# Side-chain edits in a nanobody designed against a Paenibacillus WYL domain-containing protein

Target, the WYL domain-containing protein: MSVKELEKLIGQVIEIIYEDKSGNITQRRVEVHGIKGGLLRATCLTTGGPRVFRTANILAWRQAKARYAG

Starting nanobody, numbered sequentially rather than by an antibody scheme: EVKLVESGGGLVQPGGSLRLSCAASGFTFSSYIMAWYRQTPGKQRDLVADILPDGDTDYGDSVKGRFTISRDNTKNTVYLQMNSLKPEDTAVYYCTAAPYDDLGIRDEYPSWGQGTQVTVSS

Computed backbone of the complex, before any changes:
């Protein structure tokens, strides 16, 4: 995923498929706040707190259509 | 045990300033993301600012240029300097800490303080 693609998502809620360092693959809804140094800075809407995701480990993403309705 | 204690909230007039502090203990402060969120009644918590272990910062669009987050790793404290306050900044402000990096620790839920009320009203 390119930084240019991710920068267009700042301020938006997206769903990501993410591989962590342990090899676990998860799906998360996140609110994107910024991109720096190969990191996506976000609020994880599952936990409600800040998270940092390595952009190289984002396997897929899509725009979330319904923030309010789920 | 992780503990986060916010302080510095209060009542101010529009255009005023406040400085929030969050004292942290029970974890390796210098290796965590620290952040401020705020919440108004009936709404979800929104990011105000975050700061990474290396000191890099990010801000919500509505506060950029007015608020400054900083951290003092020797005192295990994160600060939020709030200038040019507006009525829409009225909220409970929460300090939080989360792991830095994608360690995949599913049970490491972010820790939250009790919150400090900021009210901006004439």
């Amino acid at each position: 995923m390119s930084v240019k693609e991710l920068e267009k998502l700042i301020g938006q809620v997206i769903e990501i498929i993410y591989e962590d360092k342990s090899g676990n693959i998860t799906q998360r809804r996140v609110e994107v706040h910024g991109i720096k140094g190969g990191l996506l800075r976000a609020t994880c809407l599952t936990t409600g707190g800040p998270r940092v995701f390595r952009t190289a480990n984002i396997l897929a993403w899509r725009q979330a259509k319904a923030r309010y309705a789920g | 045990e992780v503990k986060l204690v916010e302080s510095g909230g209060g009542l101010v007039q529009p255009g005023g300033s406040l400085r929030l502090s969050c004292a942290a203990s029970g974890f390796t402060f210098s290796s965590y993301i620290m952040a401020w969120y705020r919440q108004t009644p009936g709404k979800q918590r929104d990011l105000v600012a975050d700061i990474l272990p290396d000191g890099d910062t990010d801000y919500g669009d509505s506060v950029k240029g007015r608020f400054t987050i900083s951290r003092d790793n020797t005192k295990n404290t994160v600060y939020l300097q709030m200038n040019s306050l507006k009525p829409e900044d009225t909220a409970v402000y929460y300090c939080t800490a989360a792991p830095y990096d994608d360690l995949g620790i599913r049970d490491e839920y972010p820790s939250w303080g009790q919150g400090t009320q900021v009210t901006v009203s004439s």

All structures and effects described here were predicted by computation, not measured.

## A98V, D102N and G104D

The starting design served as the first reference. In its CDR3, A98 rested on target P50, D102 contacted target Y18, K21 and R54, and G104 grazed target D20. Once these edits were introduced, predicted binding became neither tighter nor weaker, and they were set aside. V98 still met P50, N102 only brushed target R51, and D104 had no stable partner. New packing of binder L103 on K21 may have offset the losses.

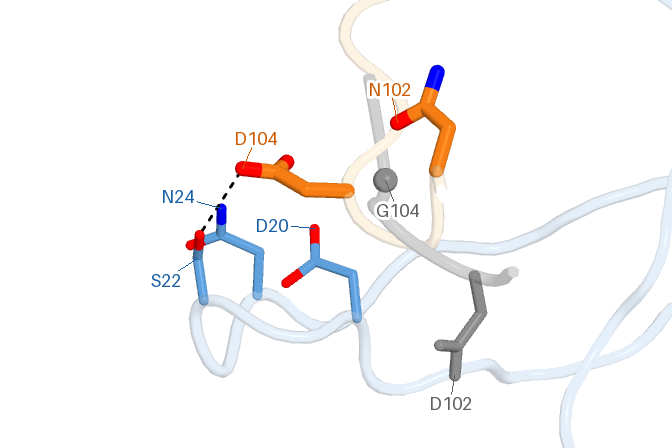
D102N and G104D near target D20, S22 and N24, with old side chains gray, new ones orange and target residues blue. Throughout, dashed lines are the polar contacts of just the one model drawn; only those that persist from model to model count as bonds in the text.

## D58F and D102E

D58 in CDR2 barely reached target H33, G34 and R41, while binder D102 hydrogen-bonded to target Y18. The effect of this mutant was to improve predicted binding, and it became the reference. F58 packed against all three neighbours, and E102 formed a salt bridge with target R54. The ring's broad surface, the acid's longer reach, or both could have contributed.

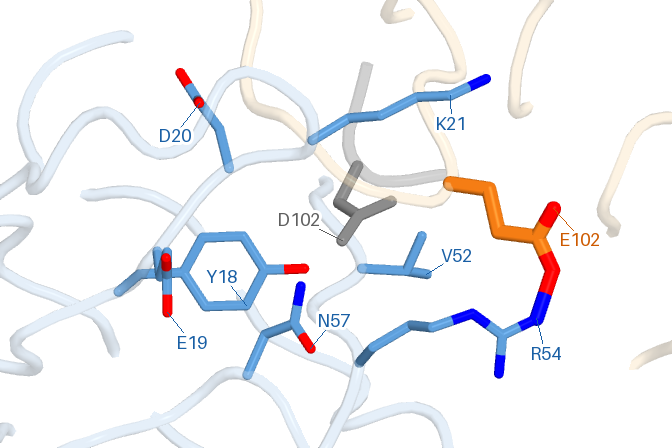
D102E near target Y18, K21 and R54.

## F58W, E102D, I105G and P110D

Binder F58 covered the target's H33 patch, and E102 paired with target R54. Further along CDR3, I105 grazed target R51 and P110 lay against target T47 and G49. The mutant was predicted to lose affinity and was not kept. W58 retained the patch, G105 touched little and D110 paired with R51, but D102 left R54 for a position beside target D20, where like charges may have repelled.

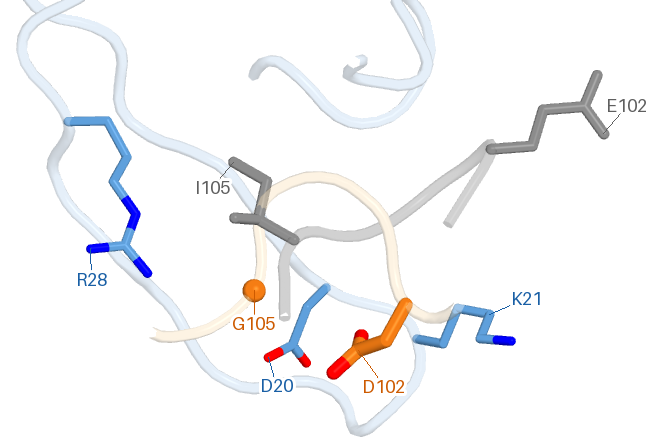
E102D and I105G near target D20, K21 and R28.

## T57W, P99F, E102Q and I105L

In CDR2, T57 made a backbone hydrogen bond to target K36. Binder P99 lacked a stable contact, E102 paired with target R54, and I105 grazed target R51. This mutant bound better in the model and became the reference. W57 added packing on K36, L105 packed on target D20, and Q102 exchanged the salt bridge for a backbone hydrogen bond to target Y18, while F99 remained unengaged. The added packing plausibly outweighed the lost charge pair.

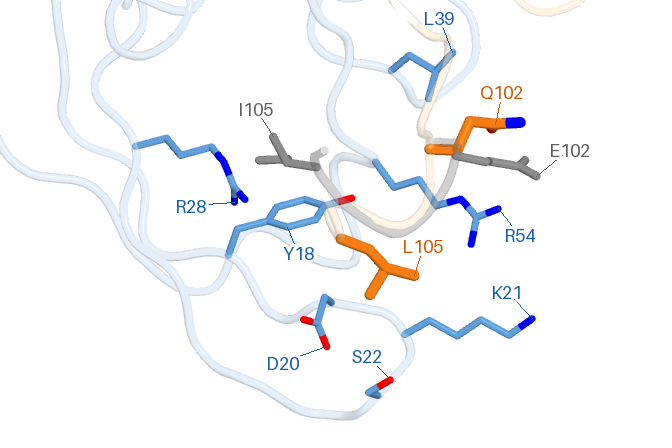
E102Q and I105L near target Y18, D20 and R54.

## F58T and Y100V

Binder F58 lay across target H33, G34 and R41, and Y100 in CDR3 packed on target V52. Given these edits, predicted binding dropped sharply, so the reference stood. T58 kept H33 and hydrogen-bonded to R41, but V100 scarcely reached V52. Two small branched side chains probably could not cover the surface that the rings had buried.

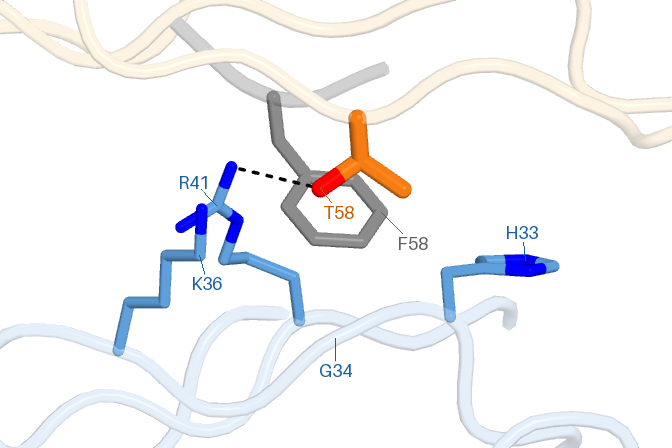
F58T near target H33, G34 and R41.

## A98Y, Y100M, L103F and G104L

In CDR3, A98, Y100 and L103 packed on target P50, V52 and K21, respectively, and L103 and G104 made backbone hydrogen bonds to target K21 and R28. Once edited, the nanobody became a much weaker predicted binder. Its pose shifted, F103 lost K21, and binder I33 and A35 left P50. Y98 reached both P50 and V52, and its bulk may have displaced CDR1.

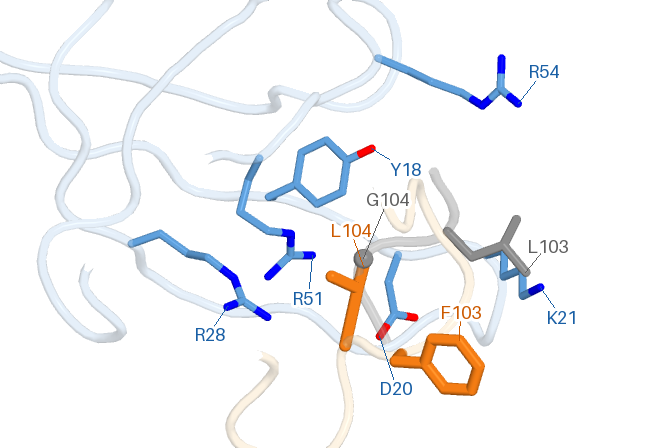
G104L and L103F near target K21 and R28.

## A98V and Q102W

Binder A98 touched target P50, and Q102 made a backbone hydrogen bond to target Y18. These edits did essentially nothing to predicted binding and were not retained. V98 kept its contact, again suggesting room for a small branched residue, and packing of W102 on target K21 perhaps compensated for the lost bond.

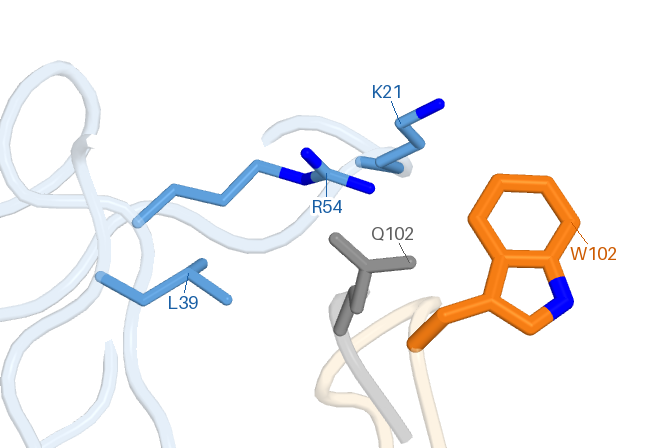
Q102W near target K21, L39 and R54.

## L52V, D56I, D101S and L103I

In CDR2, L52 packed on target R41 and D56 formed salt bridges with target K36 and R41. In CDR3, D101 grazed target R51 and V52, and L103 held target K21. The mutant lost predicted affinity. V52 of the binder met target L39, I56 packed on target K36 and G37, and S101 and I103 touched little. Nonpolar contact was probably a poor substitute for the salt bridges.

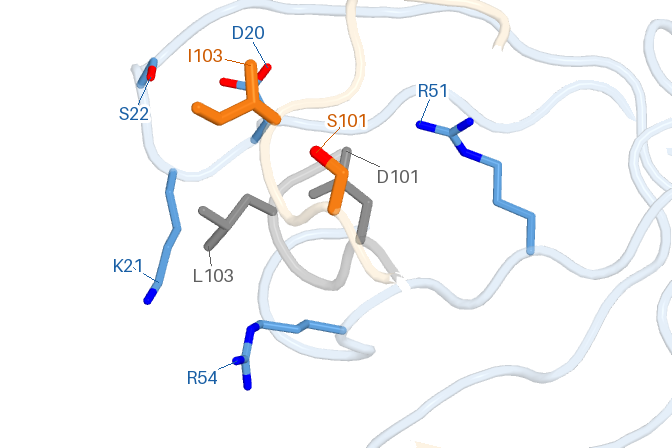
L103I and D101S near target D20, K21, S22 and R51.

## Q102E, L103G and L105I

Binder Q102 and L103 made backbone hydrogen bonds to target Y18 and K21, and L105 packed on target D20. The result was better predicted binding, and this mutant became the reference. E102 kept Y18 and regained the salt bridge with target R54. G103 made backbone hydrogen bonds to target R28 and V52, and I105 to target D20 and R28 while packing on target N24. Glycine's flexibility may have let the loop settle against the target's strands, although no mutant isolated this edit.

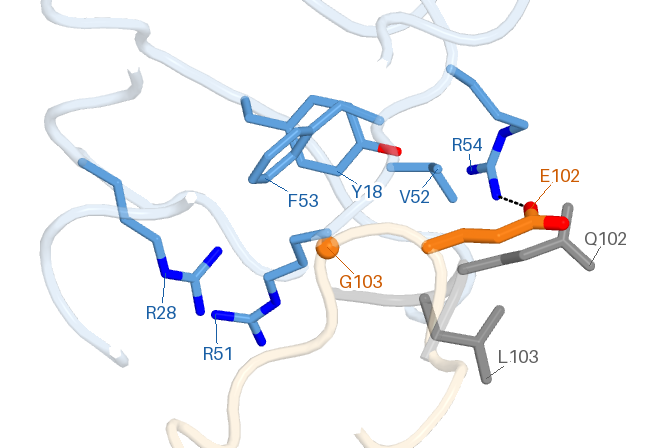
L103G and Q102E near target Y18, R28, V52 and R54.

## W57Q, T96F, D107N and Y109H

Binder W57, T96 and Y109 packed on target K36, P50 and T47, respectively, and D107 in CDR3 paired with target R28 and R51. With these edits, predicted binding fell steeply. No reliable pose emerged, so the cause was uncertain; neutralizing D107 and crowding P50 were both candidates.

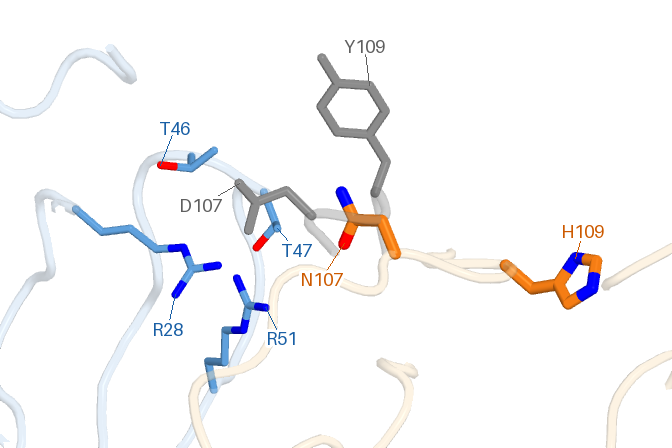
D107N and Y109H, overlaid on the reference pose, near target R28, T47 and R51.

## D50R and P110L

D50 in CDR2 formed a salt bridge with target R41, and binder P110 lay along target T47, G48 and G49. Once both were replaced, the nanobody became a far weaker predicted binder and could not be placed with confidence. An arginine facing R41 would probably be repelled, and losing the proline may also have loosened CDR3.

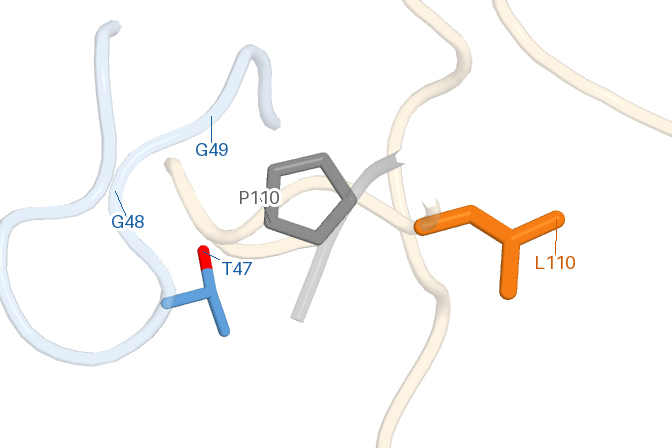
P110L, overlaid on the reference pose, near target T47, G48 and G49.

## D50E, D56Q, F58Q and G103W

Binder D50, D56 and F58 surrounded target R41, while G103 bonded to target R28 and V52. The effect on modelled binding was a large reduction. E50 barely reached R41, Q56 offered it only a hydrogen bond, Q58 retained only target H33, and W103 traded the backbone bonds for packing on target K21 and R54. The lost salt bridge at binder position 50 suggested that length mattered there as well as charge.

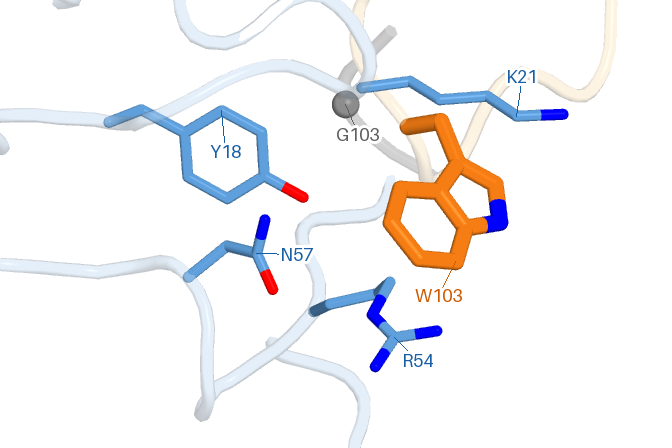
G103W near target Y18, K21 and R54.

## L52Q, D56K and F58D

These CDR2 residues all contacted target R41, L52 and F58 by packing and D56 by a salt bridge. The mutant was predicted to lose much of its affinity, and it yielded no dependable pose. A lysine facing target K36 and R41, together with reduced nonpolar surface, offered a plausible explanation.

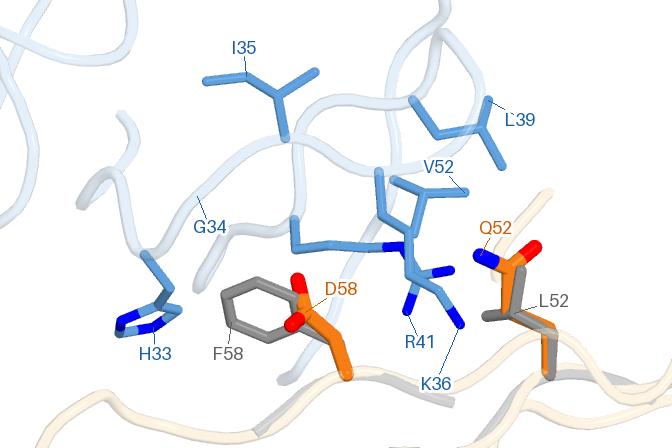
F58D and L52Q, overlaid on the reference pose, near target H33, G34 and R41.

## Y100L and I105W

Binder Y100 packed on target V52, while I105 rested on target N24 and made backbone hydrogen bonds to target D20 and R28. This mutant bound far worse in the model. The pose moved: L100 met target V52 and R54, but W105 found no lasting contact. The indole may have been too large for the closely seated loop.

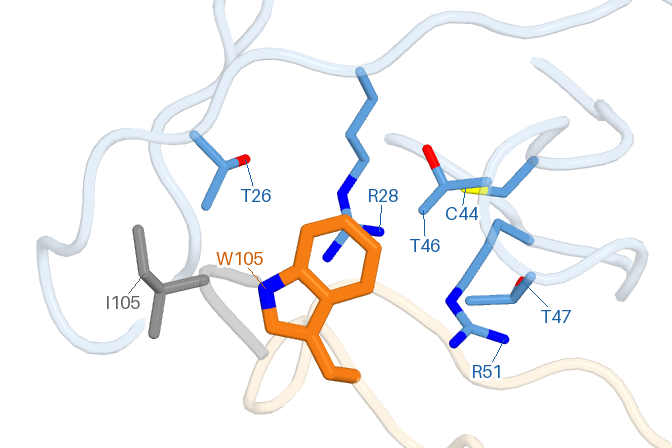
I105W near target T26, R28 and R51.

## D101W, G103Y and E108S

In CDR3, D101 paired with target R51, G103 bonded to target R28 and V52, and E108 grazed target T47. Predicted binding, given these edits, dropped sharply. W101 only brushed R51, Y103 packed on target K21 without the backbone bonds, and S108 stayed peripheral. Aromatic bulk apparently could not replace the polar network.

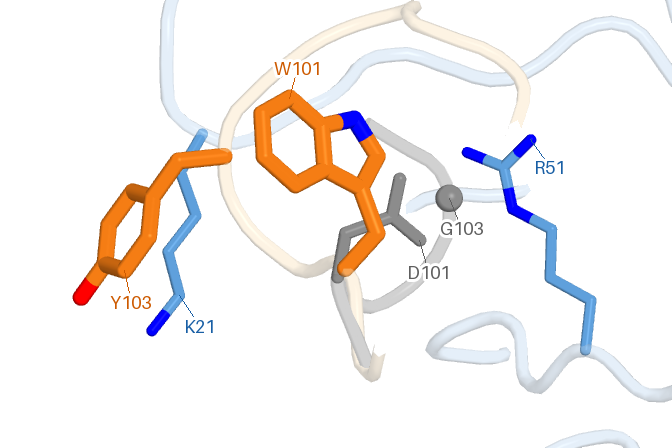
G103Y and D101W near target K21 and R51.

## A35F and E102M

A35 in CDR1 sat on target P50, and binder E102 engaged target Y18 and R54. With both edits in place, the nanobody became a weaker predicted binder. In a shifted pose, F35 contacted target P50 and V52, while M102 only skimmed target P50 and R51. Crowding at P50 or the missing salt bridge could have been responsible.

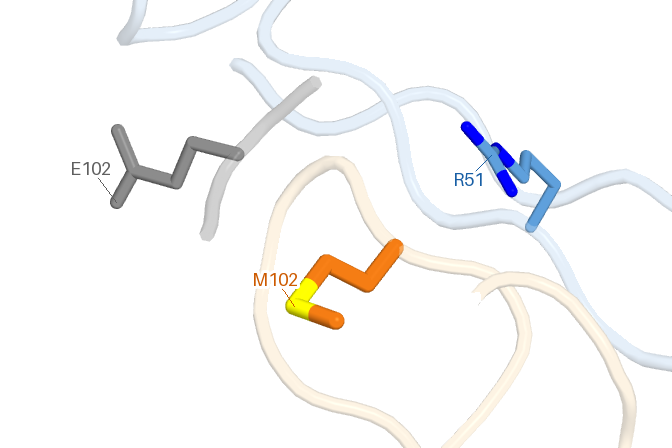
E102M near target R51.

## F58Y and D107W

Binder F58 covered the target's H33 patch, and D107 paired with target R28 and R51 while packing on target T46 and T47. These edits greatly reduced computed binding. The pose changed, Y58 hydrogen-bonded to the H33 backbone, and W107 had no stable partner. Losing the aspartate's salt bridges seemed the likelier cause, though the edits were not separated.

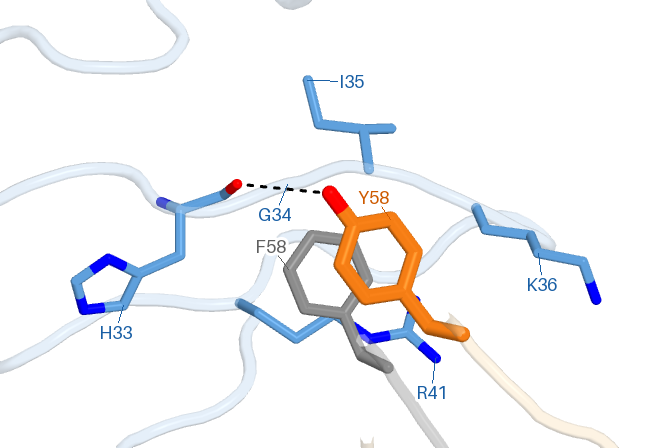
F58Y near target H33, G34, K36 and R41.

## I33F, F58Y, G104Q and E108T

I33 in CDR1 packed on target P50 and R51, and binder F58 on the target's H33 patch. In CDR3, G104 made backbone hydrogen bonds to target R28 and R51, and E108 grazed target T47. The mutant suffered a large loss of predicted affinity. F33 and Y58 widened their contacts and T108 changed little, but Q104 lost the backbone bonds, and binder G103 released R28. A side chain at 104 may have disrupted this loop conformation, although G104D had been tolerated before those bonds existed.

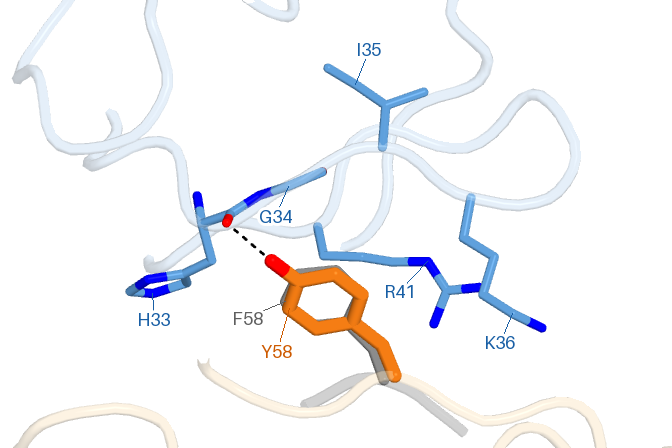
F58Y beside target H33, G34, K36 and R41.

## The design with T57W, D58F, P99F, D102E and L103G

The best design was the reference established by Q102E, L103G and L105I. It was predicted to bind far better than the starting nanobody, with a confidently modelled interface.

Its sequence: EVKLVESGGGLVQPGGSLRLSCAASGFTFSSYIMAWYRQTPGKQRDLVADILPDGDWFYGDSVKGRFTISRDNTKNTVYLQMNSLKPEDTAVYYCTAAFYDEGGIRDEYPSWGQGTQVTVSS

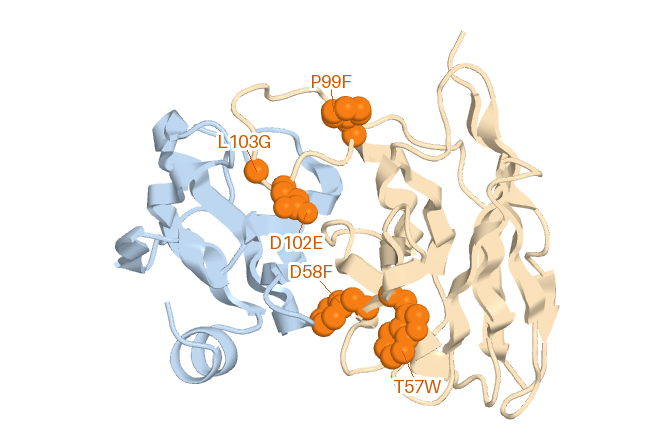
The whole final complex, with the target pale blue, the binder pale orange and side chains that differ from the start as orange spheres.

## What the target wants from a binder

Because edits always came in groups, preferences at single positions remain inferences. In CDR2, the predictions favored aspartates at 50 and 56 facing the target's basic K36 and R41 patch, flanked by the nonpolar surfaces of binder L52, W57 and F58. Around target P50, they favored compact residues at binder positions 35, 96 and 98, with valine tolerated at 98.

In CDR3, they favored acidic D101, E102 and D107 opposite target R28, R51 and R54, although position 102 accepted some neutral residues. They also favored glycines at 103 and 104 followed by I105, a stretch that hydrogen-bonded through its backbone, with Y100 on target V52 and P110 along target T47 to G49.

The predictions disfavored mutants that neutralized or reversed the CDR2 acids, removed binder D107, replaced the rings at 58 and 100 with smaller groups, or put aromatic bulk into positions 103 to 105 or the compact sites facing target P50.